The target is glutaredoxin-3 from Cacopsylla melanoneura: MSVVQITAEPDVEKYAKDKTAVIHFFADWSEECKHMNKLFDELSKDTKYGQIVFAQCVAEDLPKLSLNYKVSAVPTFIILKNLKAVDRVEGADPESLEKKLLQQLNSPTAPTQPLVDPKKALDERLVKLMNRHKVMIFMKGDRNQPRCGFSKTLIQILNETCVPYDTFDILQDDEVRQGLKIYSNWPTYPQVYVKGELIGGLDIIAELKATGELVPTLDPDMKP

The starting minibinder has 82 residues: SGGRRLSRGEAERVFEEMVEELFALVELPRDPRLEEELRELFFRIERQNADQPEAMIIISFTFFKEFLEQEKRKAERAAANQ

Computed backbone of the complex, before any changes:
């Protein structure tokens, strides 16, 4: 059986429902993926693995799928049973890939459940961070050393208001950096939160300043 | 929040910010050839995923960082073999 192409998220269910499958997440620019592609094709034709569906996808073309399986580097191989991820290989490691595929052929039962819900844990952490202060800024760098022009300009505007605020340097924490964009459905930094609600980034703060609405927005409970 | 689509202008600003951030983070000199390759990749991804802007941006950043790290290693190997 040849390697199937996953070009859309529903293709995973289409090809792997009720089966053991391995998905190779790759990128065309990766030299390590070029070497592993040849091995992967050879394994897909080996009768030893005839019960396994071999699939591949360009990781960056399917962002939601890559995030769902926590694929952060290429090559990555995700092994599925009954559409549930049961194992993975990160990096160009032929020996590990073959070993783990054999392990799944000898294991007729998929794991029943995960031990921890990492999305729930991350969401709870993000809520705590955005409520760490009434006005909470997620930015590149800290308030004393902003690391991008947008963050620097934002801090200058906020300092002029004399409204107290706290900051979080997203450059120090990739989990927060990635997770907060998803949680807030806001794709850029800096991000400004007031009482746990996203107000926006620099453009919105600058607009609120220009209309005289900035201070009331940052401190809705403060009397003039 | 909801599944808001990025406008083309917003996508251009995201790309420009991403490039500035990535070259600084990887500690690689700005290179117009590499920037053009990243631009082609970004807007290919954007065309296919405009209704998923958060996932698109996160994944683009993640894999473009890896791309630049590989280019940096290639340049370092070439210099070491001179």
């Amino acid at each position: 059986m040849s390697v199937v192409q996953i070009t859309a998220e529903p293709d995973v269910e289409k090809y792997a429902k009720d089966k053991t499958a391995v998905i190779h997440f790759f990128a065309d620019w990766s030299e390590e993926c070029k070497h592993m592609n040849k091995l992967f094709d050879e394994l897909s034709k080996d009768t030893k693995y005839g019960q396994i569906v071999f699939a591949q996808c360009v990781a960056e073309d399917l962002p939601k799928l890559s995030l769902n399986y926590k694929v952060s580097a290429v090559p990555t191989f995700i092994i599925l049973k009954n559409l549930k991820a049961v194992d993975r290989v990160e990096g160009a490691d032929p020996e590990s890939l073959e070993k783990k595929l054999l392990q799944q052929l000898n294991s007729p039962t998929a794991p029943t459940q995960p031990l921890v819900d990492p999305k729930k844990a991350l969401d709870e952490r993000l809520v705590k961070l955005m409520n760490r202060h009434k006005v909470m800024i997620f930015m590149k760098g800290d308030r004393n050393q902003p690391r991008c022009g947008f963050s620097k300009t934002l801090i200058q505007i906020l300092n002029e208001t004399c409204v107290p605020y706290d900051t979080f340097d997203i450059l120090q924490d990739d989990e927060v950096r990635q997770g907060l964009k998803i949680y807030s459905n806001w794709p850029t930094y800096p991000q400004v939160y007031v009482k746990g609600e996203l107000i926006g980034g620099l453009d919105i703060i600058a607009e609120l300043k220009a209309t005289g609405e900035l201070v009331p927005t940052l401190d809705p409970d403060m009397k003039p | 929040s909801g599944g808001r689509r990025l406008s083309r202008g917003e996508a251009e600003r995201v790309f420009e910010e991403m490039v500035e951030e990535l070259f600084a983070l990887v500690e690689l000199p700005r290179d117009p050839r590499l920037e053009e390759e990243l631009r082609e990749l970004f807007f290919r991804i954007e065309r296919q995923n405009a209704d998923q802007p958060e996932a698109m941006i996160i994944i683009s950043f993640t894999f473009f960082k890896e791309f630049l790290e590989q280019e940096k290693r290639k340049a370092e190997r070439a210099a070491a073999n001179q």

The site takes in the target's Trp29, the acidic pair Glu60 and Asp61, a largely nonpolar patch around Pro63 and Leu67, the loop from Val71 to Val74, and a helix spanning Asp174 to Ile182. The binder lays its third helix across this surface, while its second runs past the acidic pair. All structures and binding effects here are predictions and may be mistaken.

## A55L/E66R

Against the starting design, A55L/E66R loses heavily on predicted affinity. The binder's Ala55 rested on target Pro63, while its Glu66 lay against Trp29 and Ala73 and hydrogen-bonded to the Val74 backbone. The variant cannot be placed reliably, perhaps because one or both larger side chains crowd the interface.

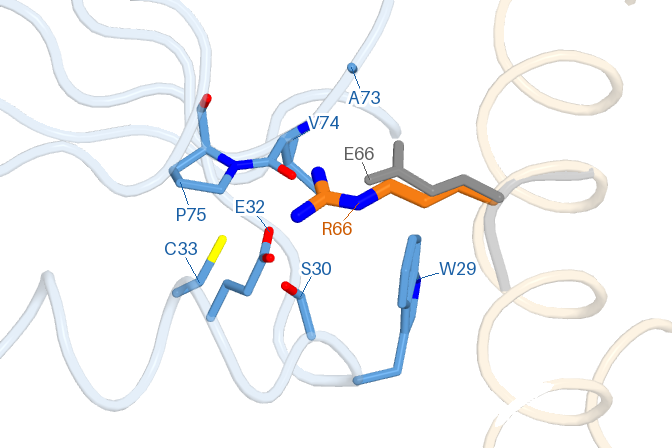
E66R laid onto the earlier pose near target Trp29, Ala73 and Val74, with the old side chain gray, the new one orange and target residues blue. Each close-up shows one of several predicted models, with close polar atoms joined by dashes; the text counts only contacts that most of the models share.

## L25Y/F67Q

The predicted effect of L25Y/F67Q is weaker engagement. The binder's Leu25 only grazed the target, and tyrosine finds no lasting contact. Gln67 keeps phenylalanine's contact with target Trp29 and adds a hydrogen bond, but the neighboring bond to the Val74 backbone disappears. The indole may prefer a nonpolar partner here.

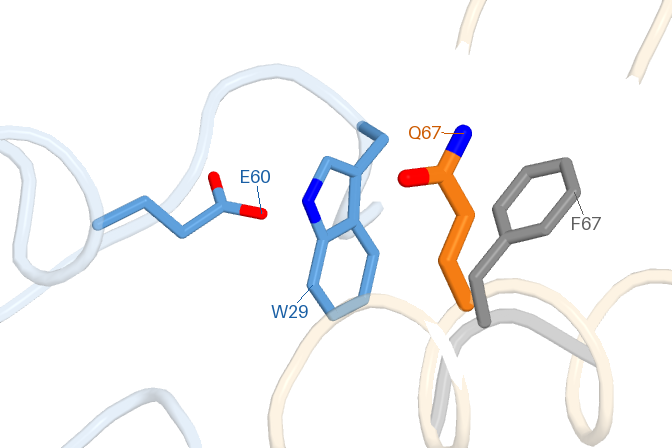
F67Q with target Trp29 and Glu60.

## E54R/I57L

The short version for E54R/I57L: likely worse binding. The binder's position 54 goes from brushing the target to resting on its Asn185, and Leu57 meets target Pro187 as isoleucine did. Elsewhere, binder Gln52 leaves target Lys64 and binder Glu66 approaches target Glu32, a repulsion that may contribute.

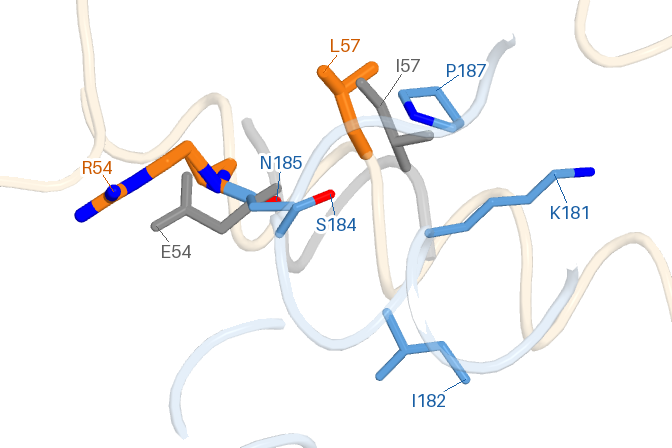
E54R/I57L near target Ile182, Asn185 and Pro187.

## E17Y/I59M

The E17Y/I59M variant is expected to lose affinity. Tyr17 gives up the glutamate's salt bridge to target Lys140 and its contact with Phe150. Met59 holds the target's Pro63 patch but loses Glu60. The binder also shifts, breaking its bond to the Val74 backbone, and either mutation could be responsible.

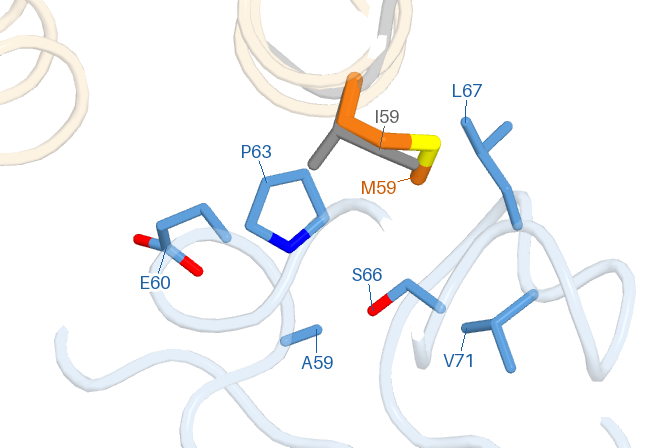
I59M among target Glu60, Pro63, Ser66 and Leu67.

## N49Q/A55T

Against the working design, still the original, N49Q/A55T roughly ties on predicted affinity. Both binder positions stay on target Pro63, although Gln49 drops asparagine's hydrogen bond to the Asp61 backbone. A new salt bridge from binder Arg44 to target Glu60 may compensate. Position 55 appears to have room for threonine.

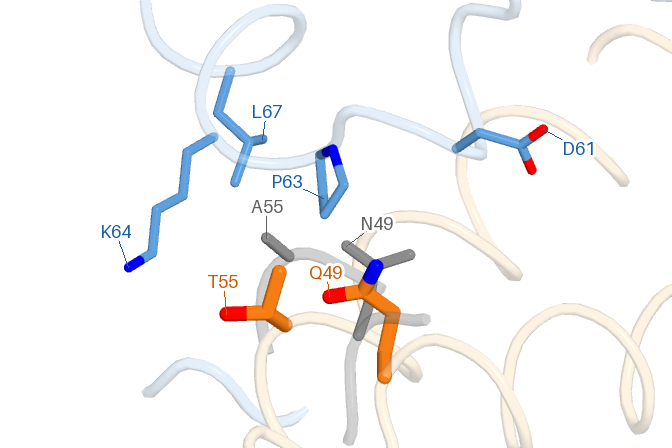
N49Q/A55T around target Asp61 and Pro63.

## S1V/A55H

For S1V/A55H, computed engagement falls. The binder's first residue is peripheral either way. His55 reaches beyond target Pro63 to Lys64, Leu67 and Ile182, while binder Gln52 loses Lys64. Touching more is not necessarily fitting better, and the results so far suggest that position 55 suits a small residue.

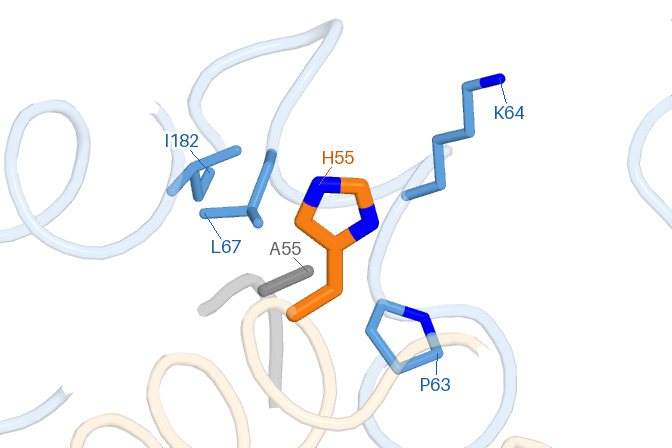
A55H with target Pro63, Lys64, Leu67 and Ile182.

## E20A/Q48R

With E20A/Q48R, the prediction is better binding. The binder's position 20 has no persistent contact before or after. Arg48 settles against target Asp61, which glutamine only skimmed, and binder Arg44 gains a salt bridge to Glu60, though binder Glu21 loses its bridge to Lys140. Positive charge plausibly suits the acidic pair. Both mutations enter the working design.

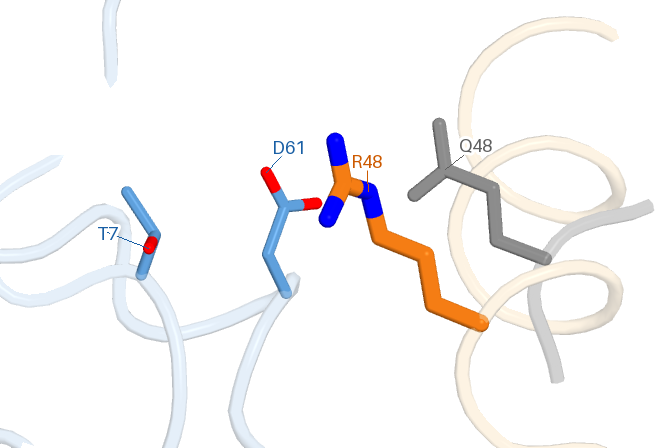
Q48R beside target Thr7 and Asp61.

## I45P/F64Y

I45P/F64Y is predicted to lose much of its affinity. The binder's Ile45 leaned on target Glu60, which its Phe64 just reached, and the variant has no dependable pose. Proline lacks the amide hydrogen a helix needs and probably disrupts helix 2, though the tyrosine may also hurt.

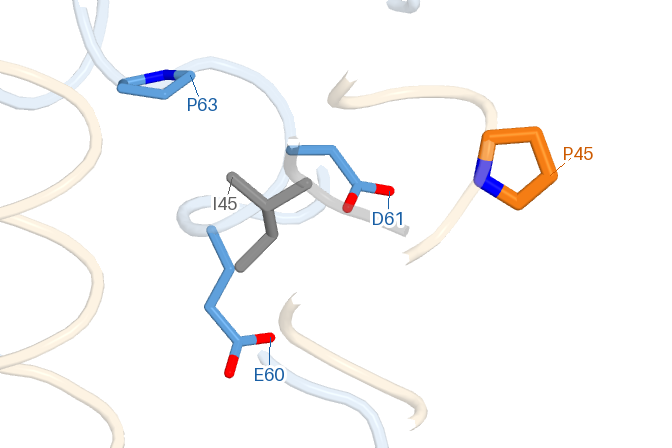
I45P laid onto the earlier pose by target Glu60, Asp61 and Pro63.

## S1N/A20R

Against the working design, S1N/A20R comes out about even on computed affinity. The binder's Ser1 had only glancing contacts and Ala20 nothing steady, and neither replacement engages the target. The pose moves, but these positions seem to matter little.

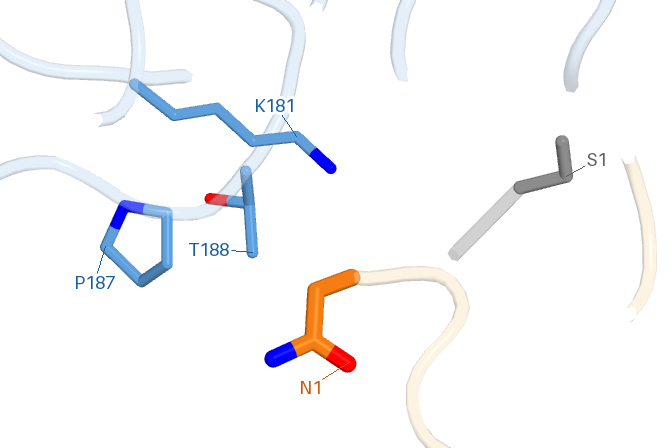
S1N, with the old binder laid onto the new pose, near target Lys181, Pro187 and Thr188.

## F64R/Q70H

The modelled effect of F64R/Q70H is a steep drop in engagement. The binder's Gln70 lay against target Trp29, whereas its Phe64 hardly met the target. No trustworthy pose emerges. Phe64 may support the binder's own fold, which a charge could upset, but the histidine cannot be excluded.

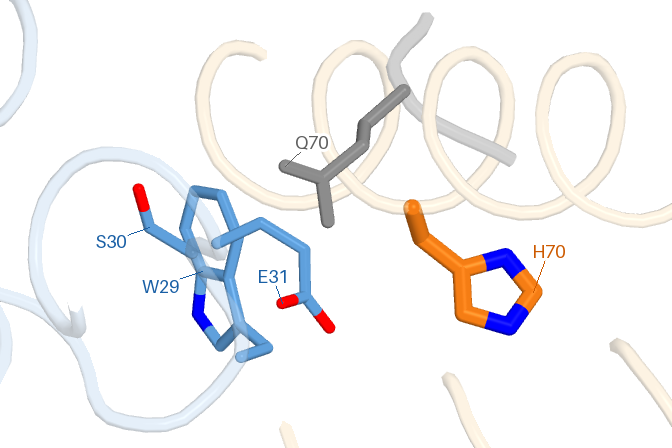
Q70H laid onto the earlier pose by target Trp29, Ser30 and Glu31.

## E21L/I45Y

In short, E21L/I45Y likely binds far worse. In the working design, binder Glu21 forms salt bridges with target Arg177 and Lys181, and leucine forfeits them. Tyr45 keeps isoleucine's contact with target Glu60 and adds a hydrogen bond, but binder Arg44 loses its bridge there. The lost charge pairs probably outweigh the new bond.

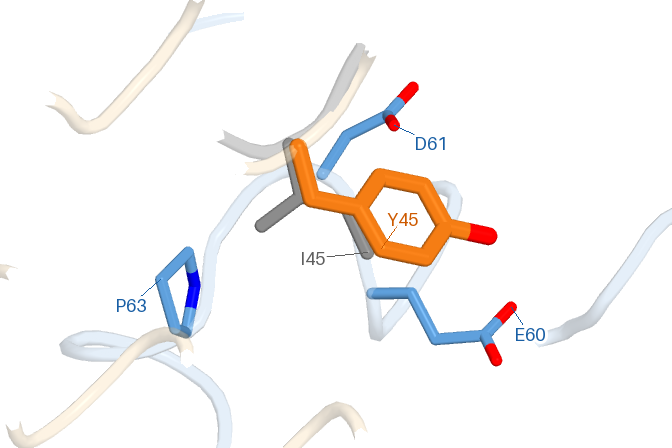
I45Y with target Glu60, Asp61 and Pro63.

## F63N/K65E

The F63N/K65E variant is expected to lose affinity sharply. The binder's Phe63 filled a hollow lined by target Trp29, Ala59, Glu60 and the Val71 to Val74 loop, and its Lys65 paired with Asp174. No reliable pose remains. Asparagine is presumably too small and polar for the hollow, and glutamate would repel the aspartate.

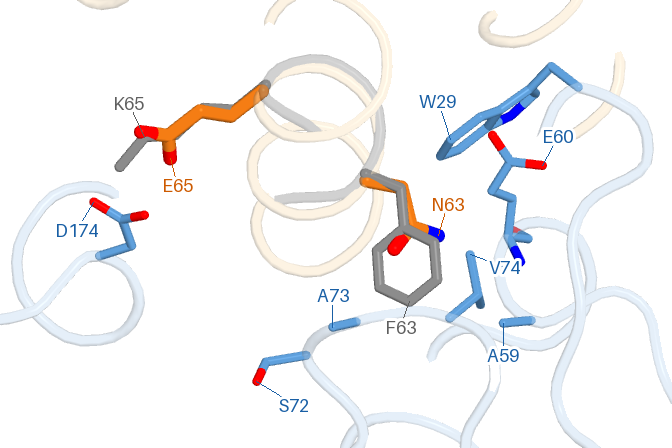
F63N/K65E laid onto the earlier pose, with target Trp29, Ser72 to Val74, and Asp174.

## F61L/F64Y

Against the working design, F61L/F64Y loses badly on predicted affinity. The binder's Phe61 lay along target Asp174 and Gln178, whereas leucine, in a shifted pose, only grazes Phe150. Position 64 stays marginal to the interface. Losing the broad ring at 61 may unseat the helix, although every variant that replaces Phe64 has also fared very poorly.

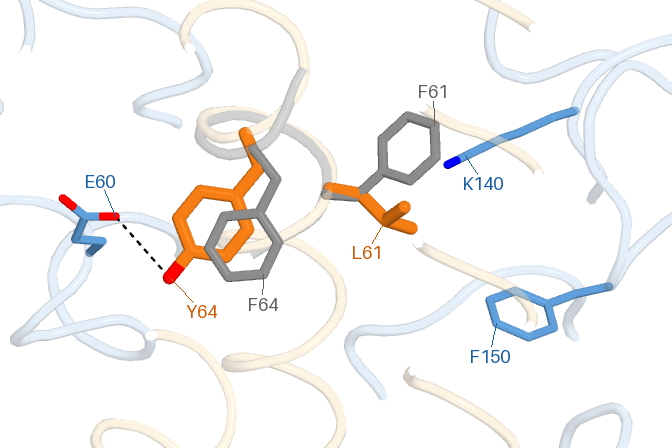
F61L/F64Y, with the old binder laid onto the new pose, near target Glu60, Lys140 and Phe150.

## L41R/I59V

The predicted effect of L41R/I59V is stronger engagement. The binder's Arg41 keeps leucine's contact with target Trp29 and adds a salt bridge to Glu60, so both its aliphatic stem and its charged tip find partners. Val59 retains isoleucine's contacts apart from target Ser66. The bridge is the likelier source of the gain, and both mutations are carried forward.

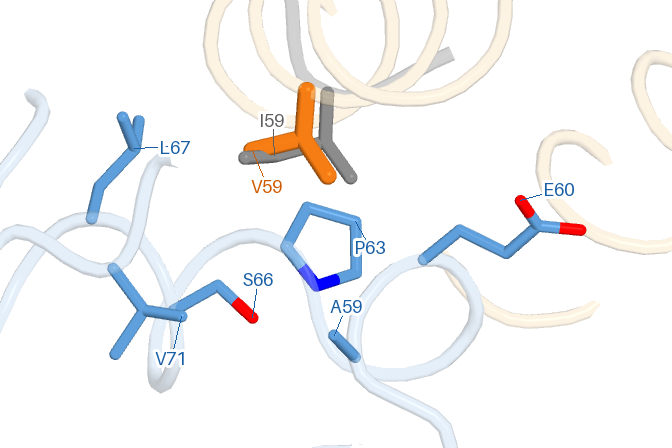
I59V among target Glu60, Pro63, Ser66 and Leu67.

## R41E/Q70F

The short version for R41E/Q70F: likely much worse binding. Glu41 puts negative charge beside target Glu60 and Asp61, and binder Arg44 and Arg48 each lose a salt bridge to that pair. Phe70 touches target Trp29 and Glu31 but cannot make glutamine's hydrogen bonds to their backbone. Either change could be costly.

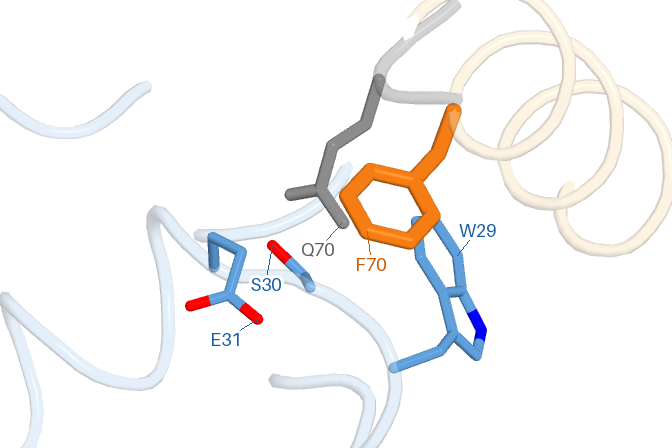
Q70F against target Trp29, Ser30 and Glu31.

## E46Y/E66Q

The E46Y/E66Q variant is expected to gain affinity. The binder's position 46 stays clear of the target, and Gln66 keeps glutamate's contacts with target Trp29, Ala73 and the Val74 backbone. The contacts do not explain the gain, and binder Arg48 even loses its bridge to Asp61. Shedding negative charge near an acidic surface may help. Both mutations join the working design.

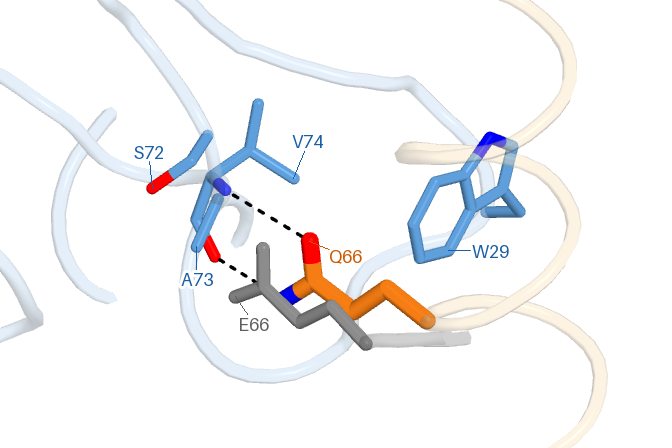
E66Q with target Trp29, Ser72, Ala73 and Val74.

## G2P/F67L

Against the working design, G2P/F67L about ties on predicted affinity. The binder's position 2 skims target Lys119 either way, and Leu67 covers Trp29 as phenylalanine did. Binder Arg41 trades Trp29 for a salt bridge to Asp28. Position 67 apparently need not be aromatic.

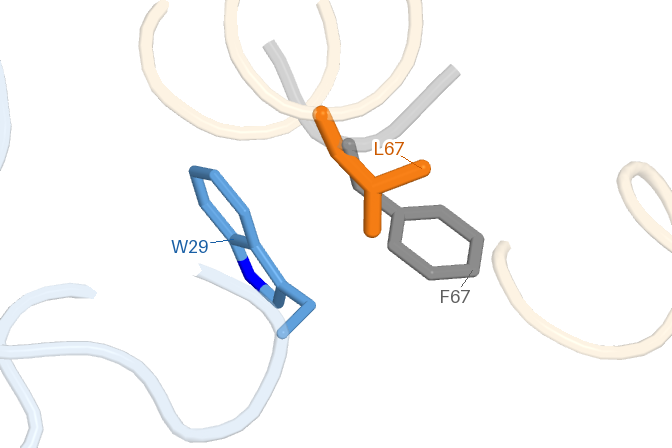
F67L against target Trp29.

## V59I/F67L

For V59I/F67L, computed engagement is comparable to the working design's. The binder's Ile59 adds target Leu67 to valine's contacts with Pro63 and Ser66, while binder Leu67 and Arg41 behave as in the previous variant. Valine and isoleucine seem interchangeable, which supports arginine as the useful half of L41R/I59V. Neither mutation is kept.

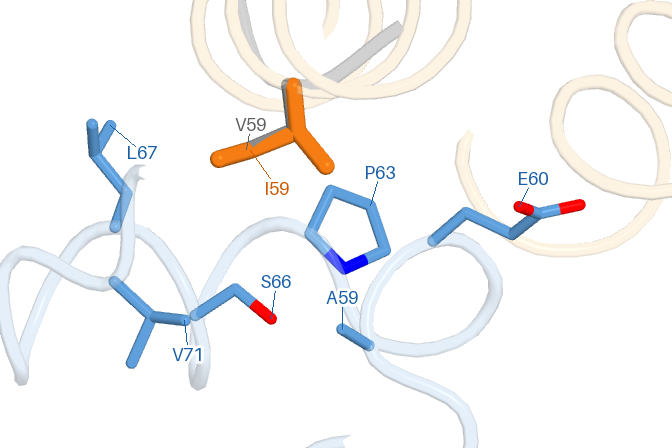
V59I among target Pro63, Ser66 and Leu67.

## What the target wants

The best design carries E20A/L41R/E46Y/Q48R/I59V/E66Q and is predicted to bind far better than the start: SGGRRLSRGEAERVFEEMVAELFALVELPRDPRLEEELRERFFRIYRRNADQPEAMIIVSFTFFKQFLEQEKRKAERAAANQ

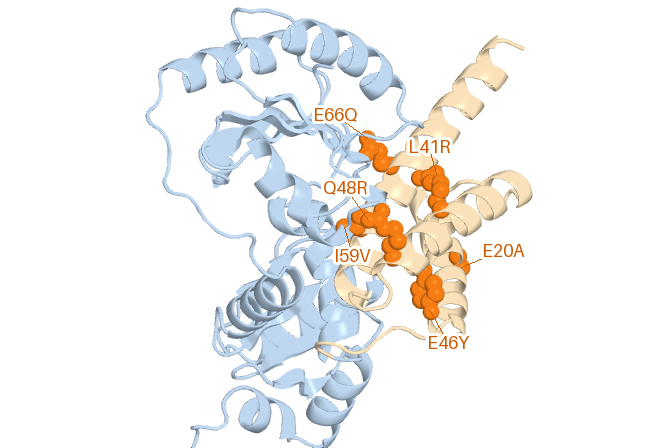
The final complex, with the target pale blue, the binder pale orange and the side chains that differ from the start as orange spheres.

Since mutations came in pairs, individual preferences are inferred. The predictions favor a largely nonpolar face on the binder's third helix: Phe63 in the hollow by the target's Val71 to Val74 loop, Phe61 and Ile58 against the Gln178 helix, valine or isoleucine at 59 and a small residue at 55 on Pro63, and phenylalanine or leucine at 67 on Trp29. Glutamines at binder positions 66 and 70 suit the target's exposed backbone at Val74, Trp29 and Glu31.

Around that face, they favor complementary charge. The binder's Arg41 and Arg44 pair with the target's acidic Glu60 and Asp61, with Arg48 nearby bonding to the Thr7 backbone. Binder Lys65 meets target Asp174, and binder Glu21 meets Arg177 and Lys181. The predictions argue against acids facing the target's acids, proline within helix 2, bulk at 55, smaller residues at 61 or 63, and replacing Phe64, however slight its contact with the target.